Binding a helical surface of the glycerol operon regulatory protein

How can a small protein cover a surface where hydrophobic side chains lie among charged ones? Nonpolar groups tend to gain from leaving water, while charges pay for burial unless they find partners. A largely helical site on the glycerol operon regulatory protein from Chloroflexota poses this problem for a 64-residue minibinder.

Target sequence: MNSEIRSVERAFGLLELLAHSDMPIGVCELADATQLPQATVHRLLATLVKLGYVSQDRETRRYTLGLRMLSLHGSVLRNMHLGIQAMPVMKALMARVEETVHLAVLSEGEVLYIDRVEGLHTPPSMYTYIGKRVPAHCTALGKAMLAHLSCEVVTDILQRRGMHQMTAKTLVTPQVLEQELERTRRRGFAVDDEEIEDGIRCIAAPIRDYTEAVCAAVSISGPKTRVRADREAELSKAVIWAASLISTKLGYLGSQ

Starting binder: MTAAERDRVAYRKYERQLLGALDEHGRPDPERWADLFDAVQGQGDQRAAEVFLSASFDVYFAHA

Folding the sequences together gives this model.
């Protein structure tokens, strides 16, 4: 029988609630959401504020995530070496293609954005922020990574997450998706052709590390009027350049 | 020498190194290109790394 520490579970539960909220949250609301006494929540929050992982607004007394969370994020990326190796290459890619460049991993069957370089013409956007999770089956990043997982693993992901239809173009059956993943494996890049959002087109390539496994993906994203189908050869070559260079910095020695 | 002249000199140097690190099929050699990038990054000069990556993109686009 494992002995779990309730205060640790409760503290991280509060952090998760704050992470998923667009607005600062008060102690009463947090107590209601966790079904904990306000005094208990207040003690946990006071500790988290003291440690820097939660911030409290002086005037409203409401809580948000604290800036020390950025240190944890940076440390995770540094331990993977992914963020350090990827960012200079992502900036160089954006300088050439002028569209938003994303870096993501597959986590719990979803695409998790871990970094980005904003394109020259991209308006400020709430759609793709660091830490956001999106479906794998309908994103170029997701398909670039799924294409290199076993059939069993992909099937398990699709069963757990579903294949929700986001647009008229979303691939919504496992057989159709597998045909697209096979094309992705052959050509070395994935395309999201308005599959998660009408008017948006993305091209992504997988990143491999020293184990030779796909561990991440990098993408170019923008409106279909700029990320056009007739530019696919140019843009896919650019994203593959970036993915290939990042992969070799992570210890991958295979040819692309 | 101006900053722009330094960049052009560095670019030509990196381009030559990258072209010298193609495999027998005329394609980028991943290990040799990574070693070149590591060497440039080891200088601690962010601008030199940017110039290197610019040359890397151009050579890749021409030869891959």
């Amino acid at each position: 029988m494992n002995s779990e520490i309730r205060s640790v579970e409760r503290a991280f539960g509060l952090l998760e609630l704050l992470a998923h909220s667009d607005m600062p949250i008060g102690v009463c609301e947090l107590a209601d959401a966790t079904q904990l006494p306000q005094a208990t929540v207040h003690r946990l929050l006071a500790t988290l504020v003291k440690l820097g992982y939660v911030s409290q607004d002086r005037e409203t007394r409401r809580y948000t995530l604290g800036l020390r969370m950025l240190s944890l994020h940076g440390s995770v990326l540094r331990n993977m070496h992914l963020g350090i190796q990827a960012m200079p290459v992502m900036k160089a890619l954006m300088a050439r293609v002028e569209e938003t460049v994303h870096l993501a991993v597959l986590s719990e069957g979803e695409v998790l954005y871990i970094d980005r370089v904003e394109g020259l013409h991209t308006p400020p956007s709430m759609y793709t922020y660091i830490g956001k999770r999106v479906p794998a089956h309908c994103t170029a990043l997701g398909k670039a990574m799924l294409a290199h997982l076993s059939c069993e693993v992909v099937t398990d992901i699709l069963q757990r997450r579903g294949m929700h239809q986001m647009t008229a173009k979303t691939l919504v059956t496992p057989q159709v998706l597998e045909q697209e993943l096979e094309r992705t494996r052959r050509r070395g890049f994935a395309v999201d052709d308005e599959e998660i959002e009408d008017g948006i087109r993305c091209i992504a390539a997988p990143i491999r590390d020293y184990t030779e496994a796909v561990c991440a993906a990098v993408s170019i994203s923008g409106p279909k009027t700029r990320v056009r189908a007739d530019r696919e050869a140019e843009l896919s070559k650019a994203v593959i350049w970036a993915a290939s260079l990042i992969s070799t910095k992570l210890g991958y020695l295979g040819s692309q | 020498m101006t900053a722009a002249e330094r960049d052009r000199v560095a670019y030509r140097k990196y381009e030559r190194q990258l072209l010298g690190a193609l495999d027998e099929h005329g394609r980028p050699d991943p290990e040799r290109w990574a070693d070149l990038f590591d060497a440039v990054q080891g200088q601690g000069d962010q601008r030199a790394a940017e110039v290197f990556l610019s040359a890397s993109f151009d050579v890749y686009f021409a030869h891959a």

All structures and binding effects here come from computation, not measurement. Each mutant is made from and compared with the template, meaning the best design so far. Substitutions are always in the binder.

A34, in the binder's second helix, rests against target T248. What is the predicted binding verdict on A34Y?

Unfavorable: much weaker binding is predicted. The mutant cannot be placed reliably on the target, perhaps because a tyrosine ring needs far more room than a methyl group.

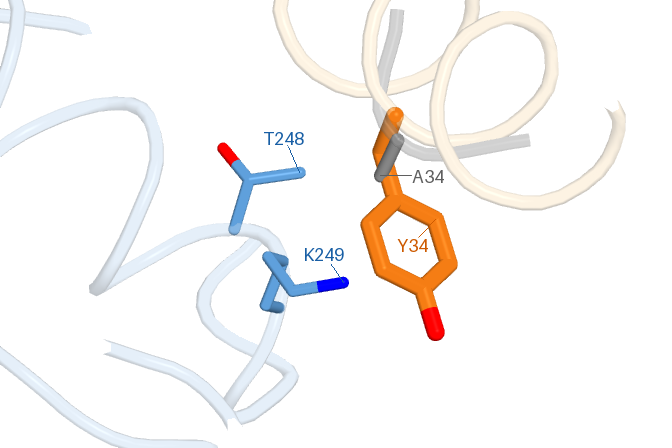
A34Y beside target T248 and K249, with the old side chain gray, the new one orange and target residues blue. Here and below, any dashes link polar atoms that lie close in one sampled model; the text goes by what most predictions agree on, which may be fewer bonds.

Does A34V, a smaller enlargement of the same alanine against target T248, favor or disfavor binding?

It strongly disfavors predicted binding. V34 touches T248 and K249, and binder P28, P30 and W33 now meet target W241. However, binder E31, F37 and Q41 lose their respective contacts with L253, L245 and K249. Even modest bulk here seems to shift the helix.

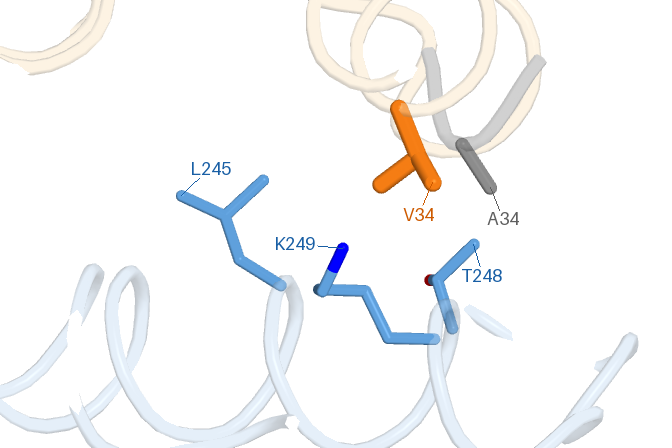
A34V with target L245, T248 and K249.

S54, in the third helix, hydrogen-bonds to target R96 through both side chain and backbone. With S54L, does the binder become less sticky?

Yes, it is predicted to be far less sticky, and no dependable binding arrangement emerges. Losing the hydroxyl, adding bulk, or both could be responsible.

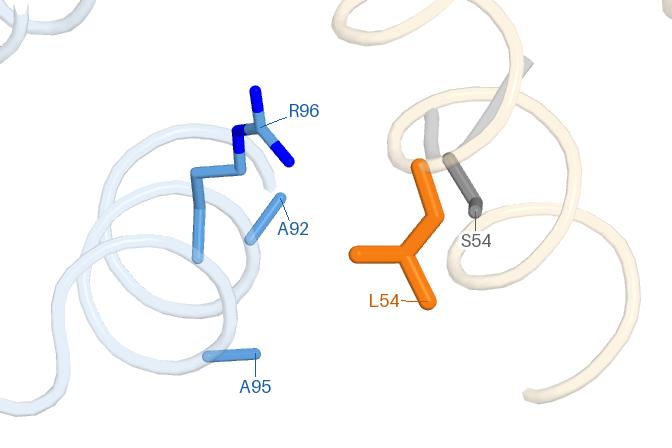
S54L with target A92, A95 and R96.

D38, in the second helix, forms a salt bridge with target K249. Is D38R bad news for binding?

Yes, the prediction is very bad news. The model finds no convincing complex, plausibly because a long, positive side chain now faces the positive lysine.

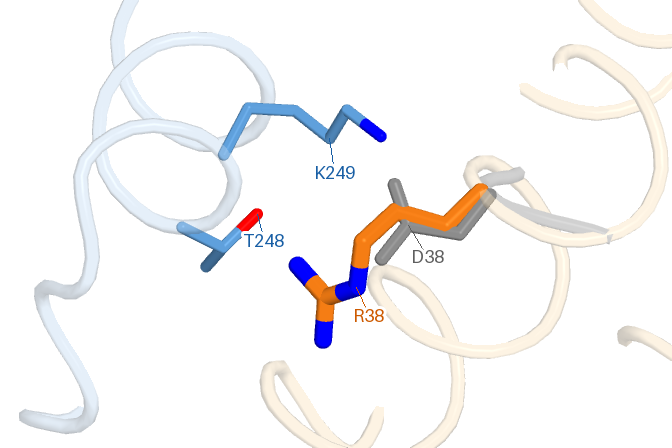
D38R laid onto the template's pose, with target T248 and K249.

One turn along, binder Q41 hydrogen-bonds to the same K249. What is the verdict on Q41D?

Computed binding is much weaker, and the binder's position is uncertain. Aspartate has a suitable charge but is shorter than glutamine, so it may fail to reach the lysine.

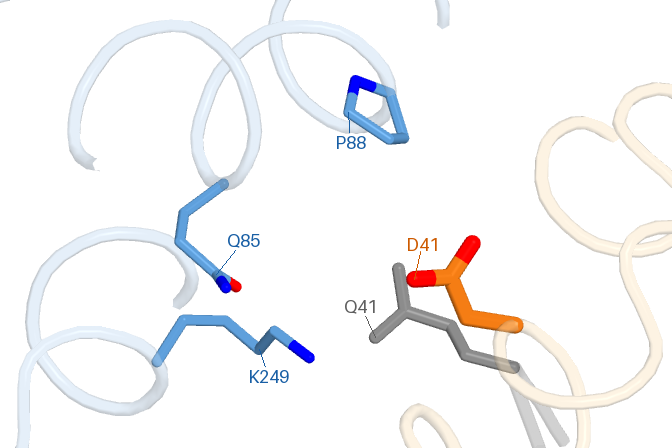
Q41D with target Q85, P88 and K249.

D38N replaces the salt-bridge partner of target K249 with a neutral amide of similar size. Does this favor or disfavor binding?

It heavily disfavors modelled binding, leaving no trustworthy placement. Taken with D38R, this suggests that the negative charge itself matters.

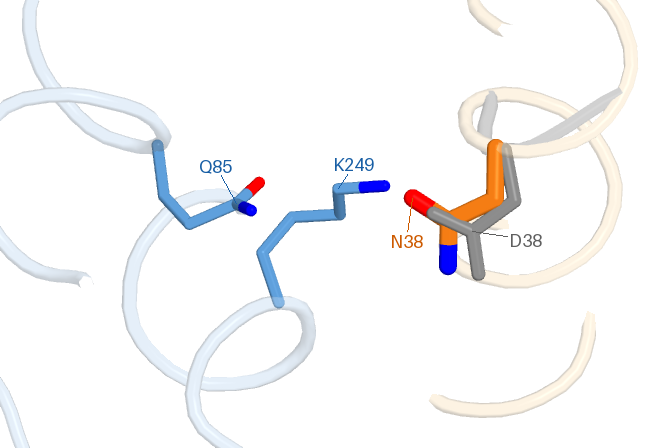
D38N laid onto the template's pose, with target Q85 and K249.

L53, in the third helix, nestles against target P88, V89 and A92. Does L53A make the binder less sticky?

Yes, far less sticky in the prediction, with no well-defined complex. Alanine is probably too small to cover this nonpolar patch.

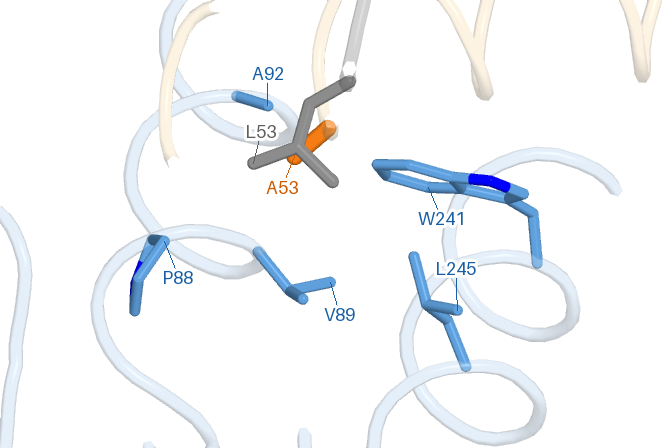
L53A with target P88, V89, A92, W241 and L245.

Q41E puts an acid in place of the amide that hydrogen-bonds to target K249. Is that bad news for binding?

It is neither good nor bad: predicted binding is about the same, and the starting design remains the template. E41 forms a salt bridge with K249, and binder P30 settles against target L253. Since glutamate keeps glutamine's length and aspartate does not, reach appears to matter more than charge.

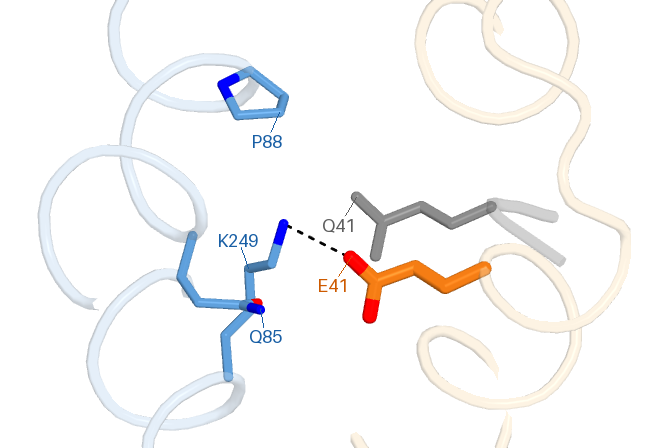
Q41E with target Q85, P88 and K249.

D58, in the third helix, makes a salt bridge with target R96. What is the verdict on D58N?

Unfavorable: binding is expected to be much weaker, and the mutant has no reliable docked position. A neutral amide is probably a poor substitute for a carboxylate beside arginine.

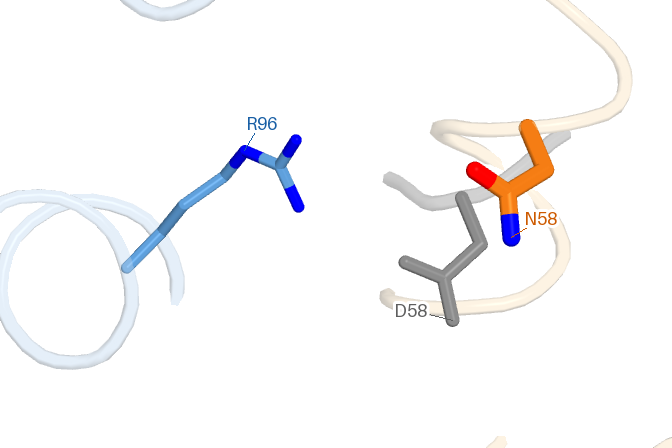
D58N with target R96.

P30, early in the second helix, only grazes target T248, L253 and G254. Does P30M favor or disfavor binding?

It strongly favors predicted binding, and this mutant becomes the template. M30 lies against target S244, L245, T248 and S255, although binder F37 loses contact with L245. The long, flexible side chain seems to fill space that proline leaves open.

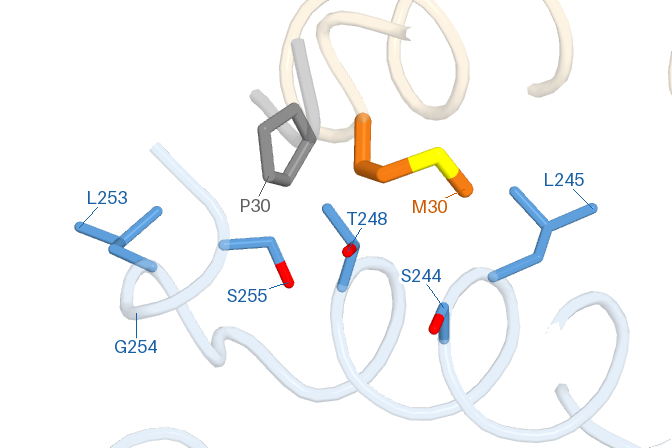
P30M with target S244, L245, T248, L253, G254 and S255.

S56, in the third helix, hydrogen-bonds to target W241. Is the binder less sticky with S56Y?

Yes, much less so by computation, and its placement is unresolved. Tyrosine keeps a hydroxyl but carries it on a large ring, which may crowd the tryptophan.

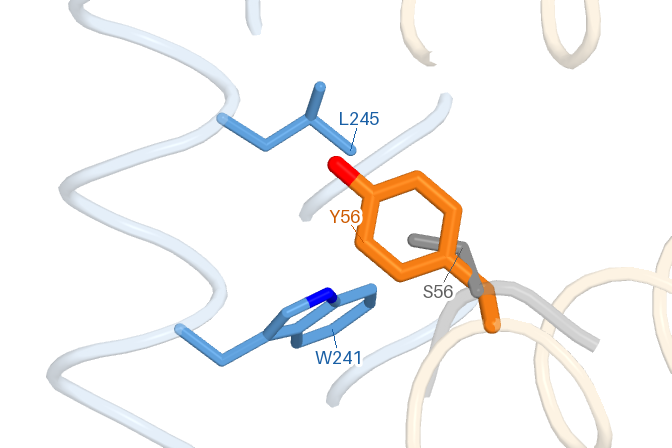
S56Y with target W241 and L245.

Is D58P, which swaps the aspartate paired with target R96 for proline, bad news for binding?

Yes, predicted binding falls sharply. P58 hardly reaches R96, binder S54 loses its hydrogen bonds to that arginine, and binder L53 leaves V89, although binder F57 gains contact with K237. Charge loss may be enough, as D58N suggests, and proline may also distort the helix.

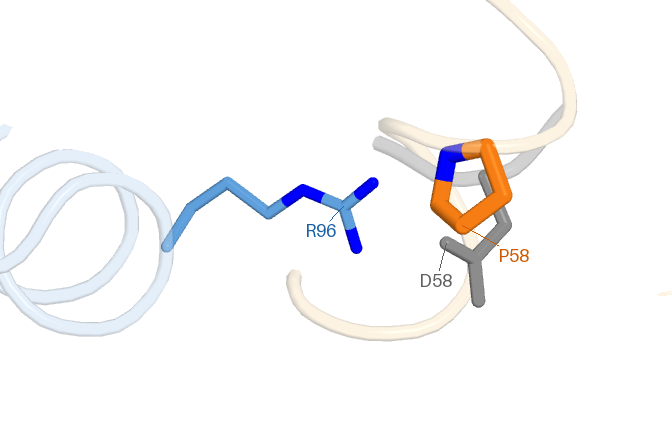
D58P with target R96.

In the template, second-helix E31 touches target L253 and hydrogen-bonds to Q256. What is the verdict on E31N?

Indifferent: no real change is predicted, so the template keeps E31. N31 still touches L253 and hydrogen-bonds to its backbone, while binder M30 loses contact with T248. The gains and losses may roughly cancel.

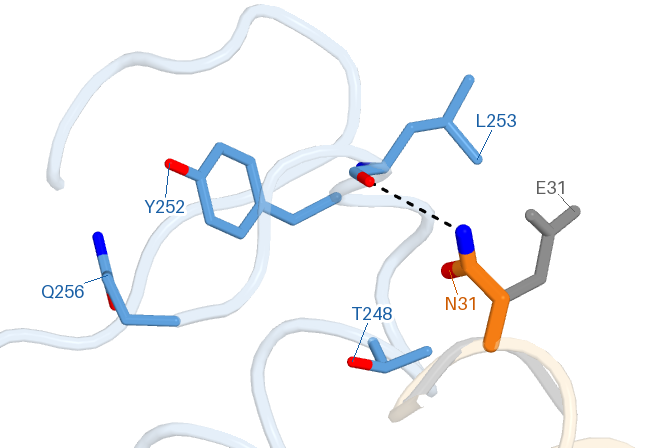
E31N with target T248, Y252, L253 and Q256.

Y60, in the third helix, leans on target K237 and W241. Does Y60F favor or disfavor binding?

It greatly disfavors computed binding. F60 keeps both contacts and adds target I240, while binder M30 loses touch with S255. These contacts do not explain why removing the hydroxyl costs so much.

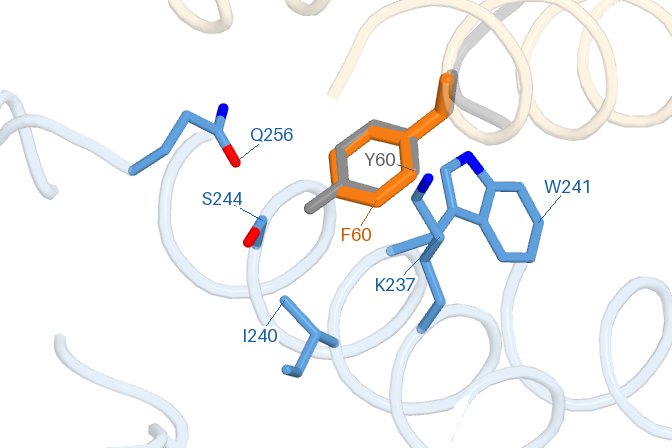
Y60F with target K237, I240, W241, S244 and Q256.

Its neighbor F61 sits against target E234, K237 and A238, with a backbone hydrogen bond to K237. Does F61M make the binder less sticky?

No, it is predicted to be stickier, and M61 joins M30 in the template. Methionine keeps the same contacts, while binder S56 now fits against target W241 and binder Y60 against I240. A more flexible side chain may let the helix seat more snugly.

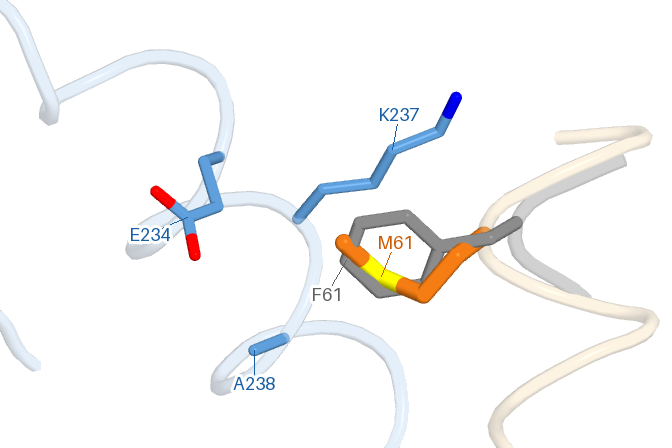
F61M with target E234, K237 and A238.

F57, also in the third helix, contacts target R96, A238 and W241. Is F57W bad news for binding?

Yes, modelled binding is far weaker. W57 retains those partners and adds target L93 and V97, so the contacts alone do not account for the drop. The larger ring may strain the fit.

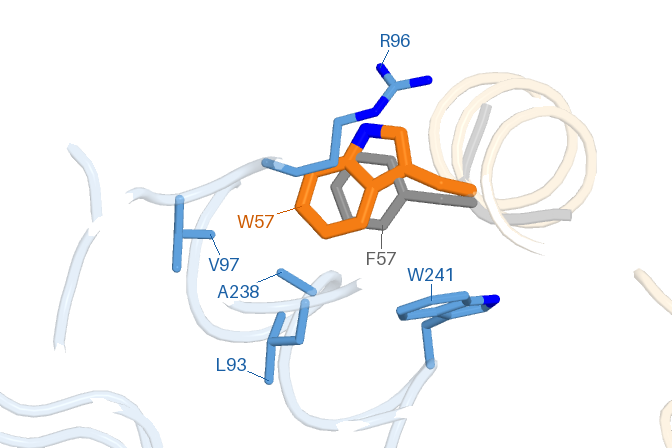
F57W with target L93, R96, V97, A238 and W241.

The best design overall carries P30M and F61M. It ranks far above the start in predicted binding, and its interface is modelled with confidence.

Final binder: MTAAERDRVAYRKYERQLLGALDEHGRPDMERWADLFDAVQGQGDQRAAEVFLSASFDVYMAHA

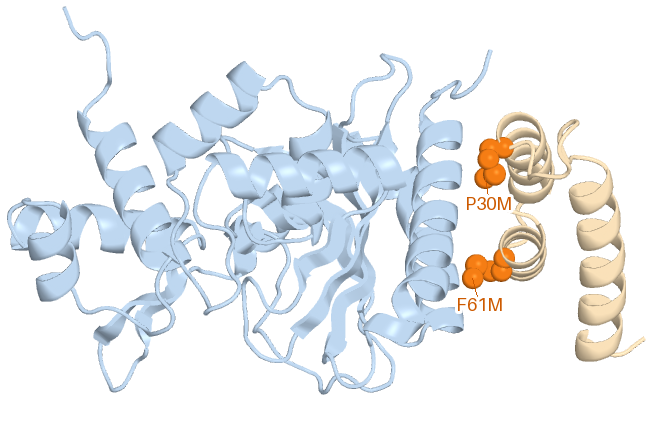
The final complex, with the target pale blue, the binder pale orange and the side chains of M30 and M61 as orange spheres.

For this target, the predictions favor a closely fitted nonpolar surface flanked by charge pairs. On the binder's second helix, they favor methionine at 30 against target S244 and L245, a small alanine at 34 against T248, and a negative charge at 38 facing K249. Position 41 accepts glutamine or glutamate, both long enough to reach that lysine, and position 31 tolerates glutamate or asparagine.

On the third helix, they favor leucine at 53 over target P88, V89 and A92, with serine at 54 and aspartate at 58 holding R96. Serine at 56, phenylalanine at 57 and tyrosine at 60 surround target W241, while methionine at 61 covers E234, K237 and A238. The predictions argue against added bulk at 34, 54, 56 or 57, shorter side chains at 41 or 53, loss of the acid at 38 or 58, and removal of the hydroxyl at 60.